# Reshaping a Nanobody Surface against a YgjP-like Metallopeptidase Domain

The target is the YgjP-like metallopeptidase domain-containing protein, from Bacteria.

Target sequence: MKVKENNEPPVVQLLNNEIVLRVPDGADLETRRSVLQDWYHLQLEMVIPPLITKWESILNVSVRRFSIRSMKTRWGSCTPKTRSIRFNLELVKRAPECLEYIVVHELVHLLEASHNSKFKTLMDRFYPKWKFYRKELRSLPIKA

Starting design, a nanobody, numbered sequentially along the chain: EVQLVESGGGLVQAGGSLRLSCVASGINIQSNPLAWYRQPPGNERDWVATILILWEFYADSVKGRFTVSRDNAKNTLYLQMNSLEPEDTATYYCWDGMHKIWGQGTLVTVSS

This is the structural model for those sequences.
């Protein structure tokens, strides 16, 4: 990622396969981080709702609400009693299939709360390559 | 003065192809999260495809047939639609997720 300063409104661009962050002159590190995080959040907001709708239909479950947050130790979480799901903002940096794997994983928790054999059978049925994507996500730190 | 204008819709026979364009004016859509939606007659607006910086996502009903792309030099979002089916008949809208604006739509009619 490169950071370039100007007097125009903040923008994020892809140039020569690099993400370029344009910020106001003299913007401090916290402002640069906030602009980038807001932009990442927006990216996931465009994709997670359609994925939720797809998997609600396939799994015959209902998600009441979701949120996108920076999370230190998990890629997502599900609170089955409230049908609330949280997704890690860092998923924006991973492959699309990894993001979809996490969507499926958290929605399956609406059917089976623990990571028991029933959970694994559901994952095998609905997202057969899930172990591969789980390994991909574990091989990279969520955040330094 | 900020607007998105779709074009390229029309009547096409099943199995045919169309390329939709969405031209932005008053804003720069380079690298914005952009999407295509469609509204079949008498129905709700359905998601079709989303283009992000590094990835593209598609509704299952259009995977392998539709391709979303952008041309930053022309400030334009595209939807290439191949192997069209009568079920693809709809008004197609582009959406800029950064500015939260819709285009006015372009009608695609696929006849059997």
């Amino acid at each position: 990622m490169k950071v370039k300063e100007n007097n125009e409104p903040p923008v994020v661009q892809l140039l020569n396969n690099e993400i370029v962050l344009r910020v106001p002159d003299g913007a401090d590190l916290e402002t640069r981080r906030s602009v980038l995080q807001d932009w990442y959040h927006l990216q996931l907001e465009m994709v997670i709702p359609p994925l939720i709708t797809k998997w609600e239909s396939i799994l015959n479950v209902s998600v009441r609400r979701f949120s996108i947050r920076s999370m230190k130790t998990r890629w997502g979480s599900c609170t089955p009693k409230t049908r609330s799901i949280r997704f890690n903002l860092e998923l924006v940096k991973r492959a699309p299939e990894c993001l979809e794997y996490i969507v499926v994983h958290e929605l399956v928790h609406l059917l089976e709360a623990s990571h028991n054999s029933k959970f694994k059978t559901l994952m095998d049925r609905f997202y057969p390559k899930w172990k591969f994507y789980r390994k991909e996500l574990r091989s990279l730190p969520i955040k330094a | 003065e900020v607007q998105l204008v779709e074009s390229g819709g029309g009547l096409v026979q099943a199995g045919g192809s169309l390329r939709l364009s969405c031209v932005a004016s008053g804003i720069n859509i380079q690298s914005n999260p952009l999407a295509w939606y469609r509204q079949p007659p008498g129905n709700e607006r359905d998601w079709v495809a989303t283009i992000l910086i590094l990835w593209e996502f598609y509704a299952d009903s259009v995977k392998g047939r539709f391709t979303v792309s952008r041309d930053n030099a022309k400030n334009t979002l595209y939807l290439q639609m191949n192997s069209l089916e009568p079920e693809d008949t709809a008004t197609y809208y582009c959406w800029d997720g950064m500015h939260k604006i819709w285009g006015q739509g372009t009608l695609v009619t696929v006849s059997s």

Every structure and every ranking below is computed, and no experiment stands behind any of them.

## 1. p.Pro33Leu + p.Ile53Val + p.Trp95Gly

The first variant makes three changes to the starting design: p.Pro33Leu in CDR1, p.Ile53Val in CDR2 and p.Trp95Gly in CDR3. It is predicted to bind far worse, so the starting design remains the best design so far. In that design, the binder's Pro33 lies against the target's Leu42 and Met46, Ile53 against the target's Leu14 and Trp39, and Trp95 against the target's Met46. The model cannot place the variant with confidence, so none of these contacts can be relied on. Glycine removes the whole indole side chain of Trp95, which may cost nonpolar contact, but the three changes come together and none can be singled out.

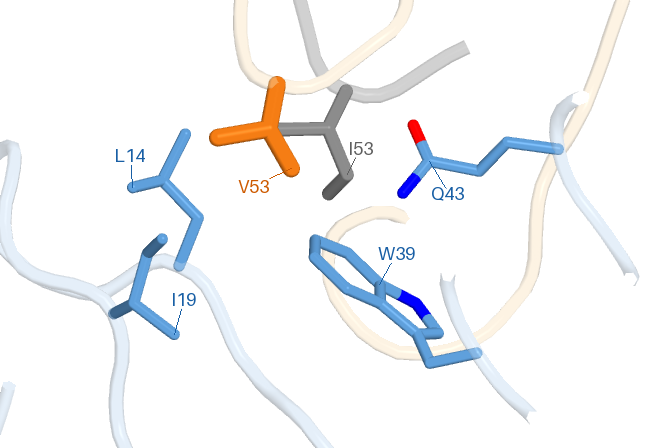
Close-up of p.Ile53Val, with the old side chain in gray, the new one in orange and the target's Leu14, Ile19, Trp39 and Gln43 in blue. Only one of the repeated predictions is pictured each time, with dashes for its possible hydrogen bonds; the text goes by what most predictions agree on, which may be fewer bonds.

## 2. p.Leu52His

This variant changes one CDR2 residue of the starting design, p.Leu52His. Predicted affinity falls steeply, and the change is dropped. The binder's Leu52 sits on the target's Gln43 and Val47, whereas His52 has no position the model trusts. A likely reason is polarity: histidine is a poorer partner than leucine for a nonpolar side chain such as the target's Val47.

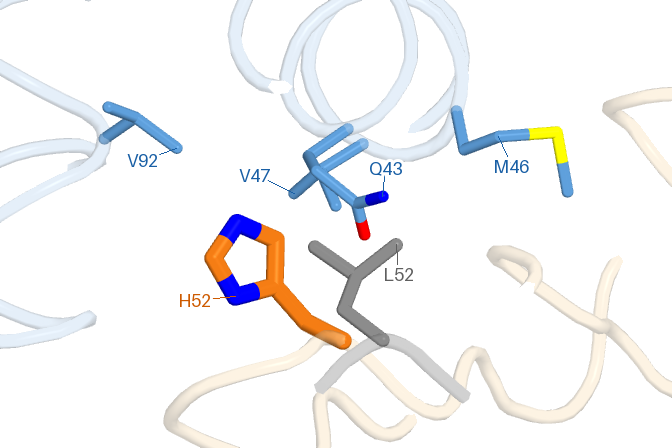
Close-up of p.Leu52His beside the target's Gln43, Met46, Val47 and Val92.

## 3. p.Trp55Asn

Here the change is p.Trp55Asn, in CDR2 of the starting design. The variant ranks higher and becomes the best design so far. The binder's Trp55 covers the target's Arg94, Ala95 and Pro96, while the much smaller Asn55 keeps only Pro96. Elsewhere, the backbone of the binder's Ile53 gains a hydrogen bond to the target's Gln43. That new bond may help, but the contacts at position 55 itself shrink and don't explain the gain.

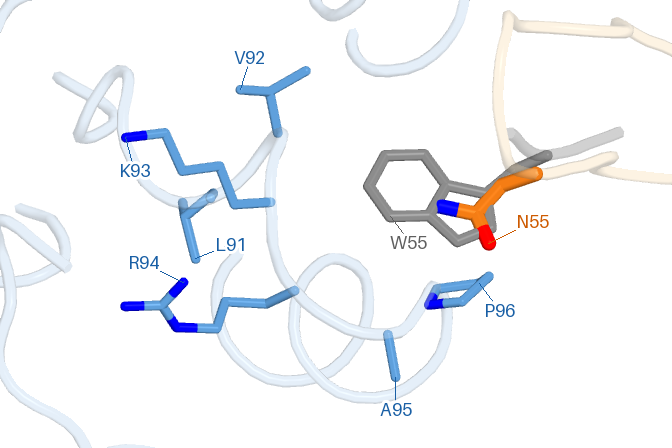
Close-up of p.Trp55Asn beside the target's Leu91, Val92, Lys93, Arg94, Ala95 and Pro96.

## 4. p.Gly97Gln

The next variant adds p.Gly97Gln, in CDR3, to the design carrying Asn55. By the model it is much less likely to bind, and Gly97 stays. Glycine makes only slight contact with the target's Leu42 and Met46, and Gln97 rests fully against both. More contact therefore comes with a much poorer ranking. One plausible reading is that the loop has little room here for a larger, polar side chain.

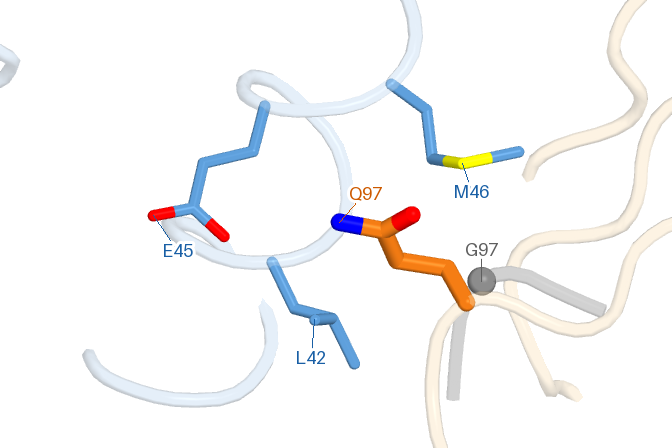
Close-up of p.Gly97Gln beside the target's Leu42, Glu45 and Met46.

## 5. p.Leu54Tyr

The change is p.Leu54Tyr, in CDR2, made to the design carrying Asn55. The variant is predicted to bind more tightly, and it takes over as the best design so far. The binder's Leu54 has no lasting contact with the target in the model of that earlier design. Tyr54 reaches the target's Tyr40 and Lys93, lying against both and forming a hydrogen bond to Tyr40. The binder's Leu52 also gains contact with the target's Met46. Tyrosine probably suits this spot because it offers both an aromatic face and a polar hydroxyl.

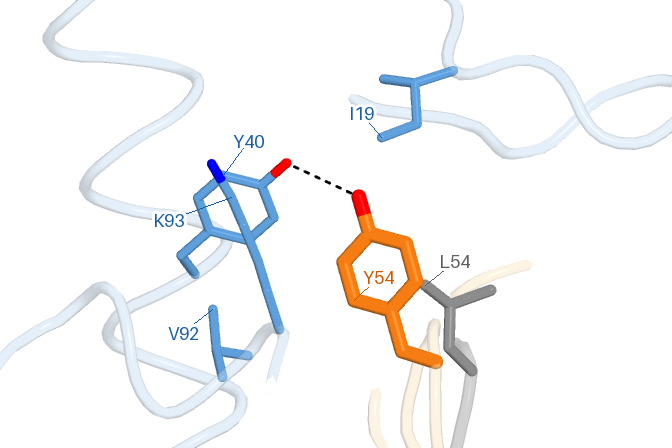
Close-up of p.Leu54Tyr beside the target's Ile19, Tyr40, Val92 and Lys93.

## 6. p.Phe57Tyr

This variant makes a single change in CDR2, p.Phe57Tyr. Its predicted affinity is about level with that of the best design so far, which keeps Phe57. Both aromatic rings lie against the target's Val47, Pro96 and Leu99, which fits the near-tie. The one other difference is that the binder's Lys63 now comes close to the target's Lys54, a pairing of like charges that would be mildly unfavorable if anything.

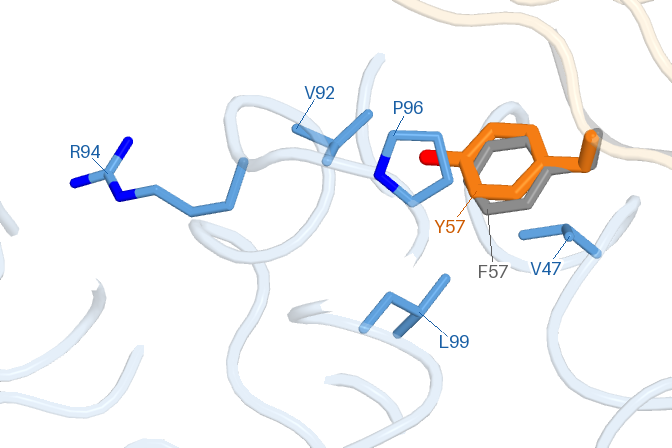
Close-up of p.Phe57Tyr beside the target's Val47, Val92, Arg94, Pro96 and Leu99.

## 7. p.Gln30Glu + p.Leu52Ala + p.Phe57Tyr

Three changes come together: p.Gln30Glu in CDR1, and p.Leu52Ala and p.Phe57Tyr in CDR2. The variant is predicted to bind better, and all three are carried forward in the new best design so far. Some contacts are lost. The side chain of the binder's Gln30 bonds to the backbone of the target's Leu14, whereas Glu30 only grazes the target's Gln13 and Leu15. Leu52 touches the target's Gln43, Met46 and Val47, and Ala52 keeps Gln43 alone. Tyr57 holds the same three neighbors as Phe57. In exchange, the side chain of the binder's Thr50 gains a hydrogen bond to the backbone of the target's Met46. Because p.Phe57Tyr alone made no real difference in this same design, the gain probably depends on one or both of the other changes, which are not separated.

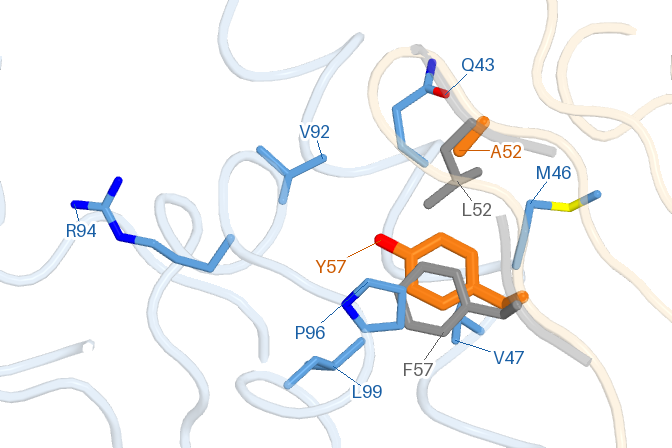
Close-up of p.Phe57Tyr and p.Leu52Ala beside the target's Gln43, Met46, Val47, Val92, Arg94, Pro96 and Leu99.

## 8. p.Tyr57Lys

The CDR2 change p.Tyr57Lys is made to the design carrying Glu30, Ala52 and Tyr57. The variant ranks far lower and is set aside. The binder's Tyr57 lies on the target's Val47, Pro96 and Leu99, but the model gives no dependable placement for Lys57. All three of those target side chains are nonpolar, so a charged lysine is probably a poor replacement for an aromatic ring.

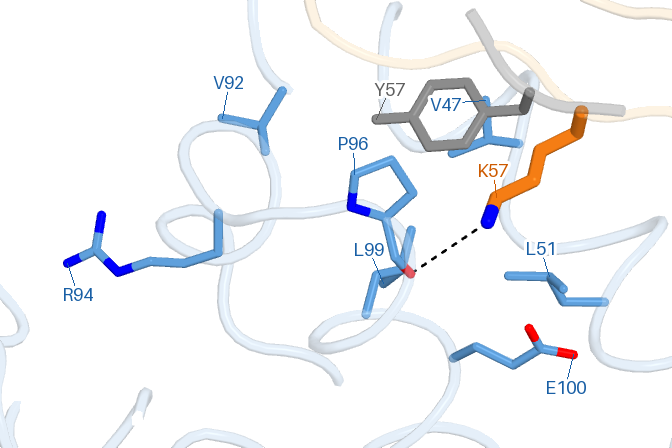
Close-up of p.Tyr57Lys beside the target's Val47, Leu51, Val92, Arg94, Pro96, Leu99 and Glu100.

## 9. p.Ser31Arg + p.Pro33Ile + p.Tyr57Leu

This variant combines p.Ser31Arg and p.Pro33Ile in CDR1 with p.Tyr57Leu in CDR2. It is predicted to bind much more weakly than the best design so far, which is kept. In that design, the binder's Ser31 touches the target's Gln13, and its side chain bonds to the backbone of the target's Leu14. Pro33 meets the target's Leu42, Gln43 and Met46, and Tyr57 meets Val47, Pro96 and Leu99. With all three replaced, the modelled interface is too uncertain to read. The loss belongs to the combination, and nothing here shows which change matters most.

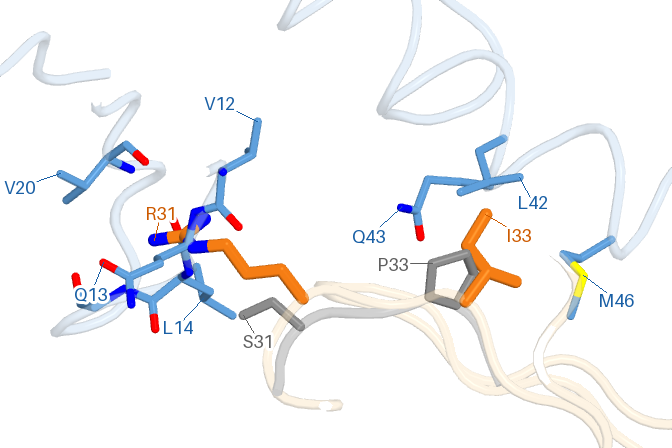
Close-up of p.Ser31Arg and p.Pro33Ile, with the variant laid onto the earlier design's pose, beside the target's Val12, Gln13, Leu14, Leu15, Val20, Leu42, Gln43 and Met46.

## 10. p.Pro33Ser

Now p.Pro33Ser is made alone, in CDR1. The variant is predicted to bind worse, a plain drop rather than a steep one, and Pro33 is retained. Ser33 keeps contact with the target's Gln43 but loses Leu42 and Met46. The binder's Ser31 also loses its hydrogen bond to the backbone of the target's Leu14. Serine is small and polar, which probably makes it a weaker cover for the nonpolar Leu42 and Met46.

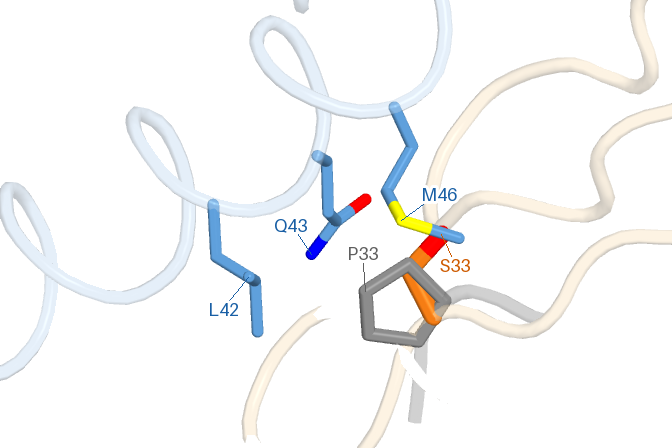
Close-up of p.Pro33Ser beside the target's Leu42, Gln43 and Met46.

## 11. p.Pro33Tyr

The same CDR1 position is changed again, this time by p.Pro33Tyr. The predicted affinity is far lower, and the best design so far stands. Yet Tyr33 makes more contacts than proline: it keeps the target's Leu42, Gln43 and Met46, adds Trp39, and its side chain bonds to the Trp39 backbone. The binder's Asn55 also gains a bond to the backbone of the target's Val92. The losses fall on the neighbors. Ser31 and Thr50 each lose a hydrogen bond to the target's backbone, at Leu14 and Met46, and Trp95 comes away from Met46. The larger side chain may be disturbing the contacts around it.

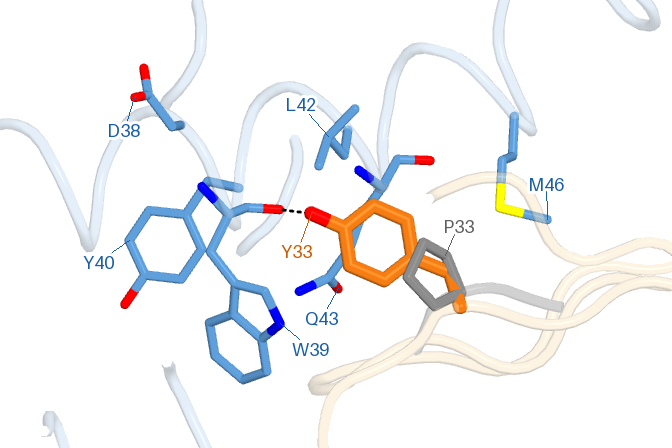
Close-up of p.Pro33Tyr beside the target's Asp38, Trp39, Tyr40, Leu42, Gln43 and Met46.

## 12. p.Ser31Gly

This variant carries one CDR1 change, p.Ser31Gly. By the model it is about as likely to bind as the best design so far, which is left unchanged. Glycine gives up serine's contact with the target's Gln13 and the side-chain hydrogen bond to the backbone of Leu14. In their place, the backbone of the binder's Gly31 bonds to the target's Trp39 and Gln43. The exchange of bonds may explain why the two rank so closely.

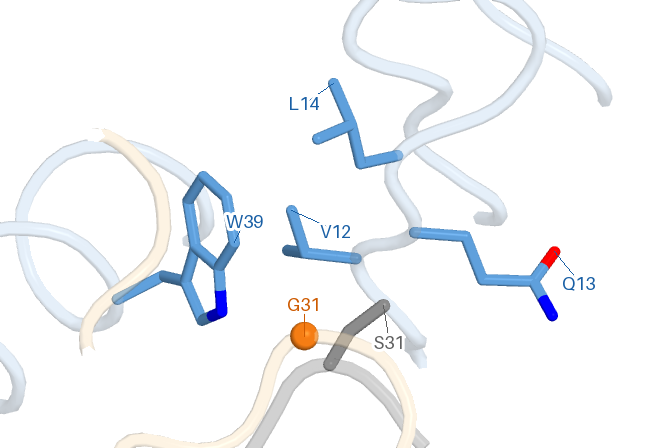
Close-up of p.Ser31Gly beside the target's Val12, Gln13, Leu14 and Trp39.

## 13. p.Ala52Val

In CDR2, the change is p.Ala52Val. The variant ranks lower, and Ala52 is kept. Both the old and the new side chain touch the target's Gln43 and nothing else. The binder's Asp60 is also no longer close to the target's Glu100, which removes a like-charge pairing and should help if anything. The contacts therefore leave the drop unexplained.

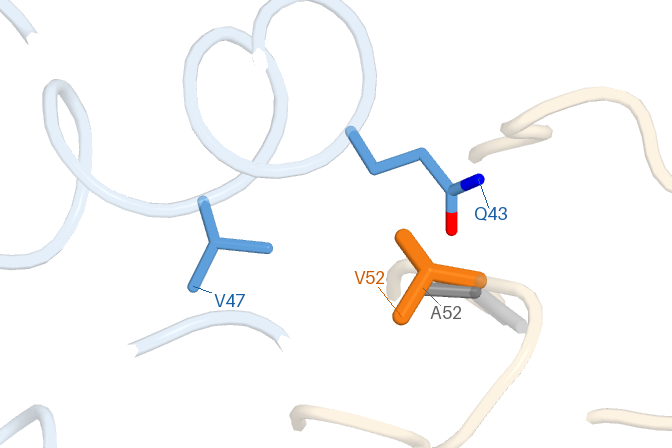
Close-up of p.Ala52Val beside the target's Gln43 and Val47.

## 14. p.Pro33Phe

Position 33 in CDR1 changes once more, by p.Pro33Phe. The variant is predicted to bind far more weakly, and it is not carried forward. Phe33 keeps all of proline's contacts and adds the target's Trp39. Around it, Ser31 and Thr50 lose their hydrogen bonds to the backbone of the target's Leu14 and Met46, and the binder's Tyr57 loses Leu99. As with tyrosine, the added bulk probably costs more at the neighbors than it brings locally.

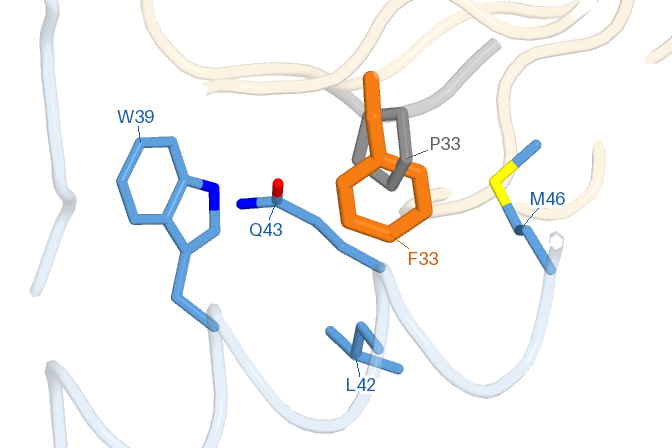
Close-up of p.Pro33Phe beside the target's Trp39, Leu42, Gln43 and Met46.

## 15. p.Ile53Arg

The change is p.Ile53Arg, in CDR2. Predicted affinity drops sharply, so Ile53 remains. The binder's Ile53 nestles among the target's Leu14, Ile19, Trp39 and Gln43, and its backbone bonds to Gln43. Arg53 keeps that backbone bond and still touches Leu14 and Trp39, but loses its side-chain contact with Ile19 and Gln43. The binder's Trp95 also loses the target's Met46. A charged arginine is probably ill suited to a largely nonpolar setting.

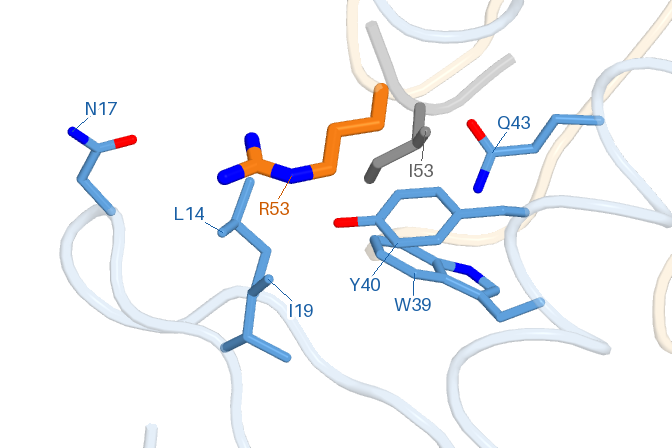
Close-up of p.Ile53Arg beside the target's Leu14, Asn17, Ile19, Trp39, Tyr40 and Gln43.

## 16. p.Ser31Thr + p.Tyr57Phe + p.Gly97Asn

The last variant joins p.Ser31Thr in CDR1, p.Tyr57Phe in CDR2 and p.Gly97Asn in CDR3. It is predicted to bind far worse than the best design so far, and none of its changes is kept. Thr31 gains contacts with the target's Val12, Leu14 and Trp39, including hydrogen bonds to Val12 and Trp39, though it gives up serine's bond to the Leu14 backbone. Phe57 holds the same neighbors as Tyr57. Asn97 rests on the target's Met46, the binder's Glu30 gains Leu14, and Ala52 loses Gln43. Asn97 is a suspect, since glutamine there also ranked far lower, but the three changes are not separated.

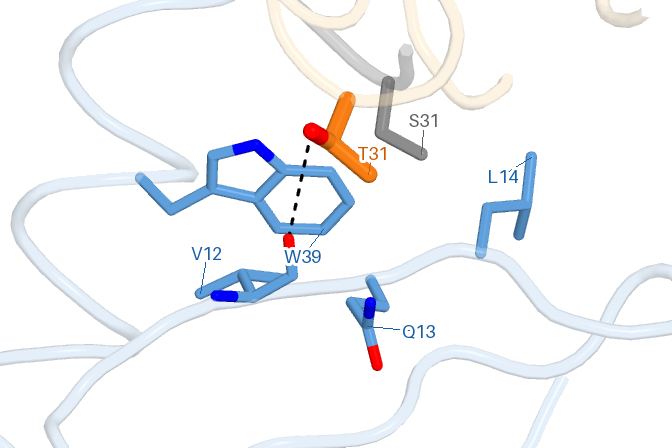
Close-up of p.Ser31Thr beside the target's Val12, Gln13, Leu14 and Trp39.

## The final design

The overall best is the variant from the seventh trial. It differs from the starting design by p.Gln30Glu + p.Leu52Ala + p.Leu54Tyr + p.Trp55Asn + p.Phe57Tyr, and is predicted to bind far better.

Final design: EVQLVESGGGLVQAGGSLRLSCVASGINIESNPLAWYRQPPGNERDWVATIAIYNEYYADSVKGRFTVSRDNAKNTLYLQMNSLEPEDTATYYCWDGMHKIWGQGTLVTVSS

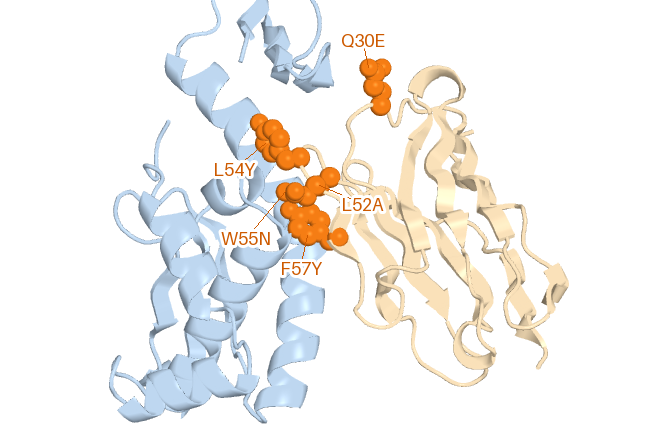
The whole final complex, with the target in pale blue, the binder in pale orange and the side chains that differ from the start as orange spheres.

## What this target wants from a binder

The predictions favor a compact, mostly nonpolar CDR1 and CDR2 surface with a few well-placed polar groups. At position 33, proline suits the target's Leu42, Gln43 and Met46: serine covers too little, and phenylalanine and tyrosine upset neighboring contacts. Position 53 favors isoleucine, against the target's Leu14, Ile19 and Trp39, and arginine is best avoided. Position 57 wants an aromatic ring over Val47, Pro96 and Leu99. Phenylalanine and tyrosine ranked alike there when compared directly, and lysine fared badly.

Tyrosine at 54 is favored for its contacts with the target's Tyr40 and Lys93, and asparagine at 55 over tryptophan, for reasons the contacts leave open. At 52, alanine ranks above valine, and histidine did badly in place of leucine. The step from leucine to alanine was seen only alongside other changes, so its own value is uncertain. Position 31 accepts serine or glycine equally. Position 97 is best left as glycine, since glutamine ranks far lower despite touching more of the target.

Other modelled contacts were never tested singly: Trp47 on the target's Pro50, Thr50 and Trp95 at Met46, Met98 on Leu42, and the salt bridge from Asp60 to Lys54. Keeping them is the cautious choice. The broader lesson is that added contact is no guarantee of a better ranking; a new side chain must also leave its neighbors' contacts intact.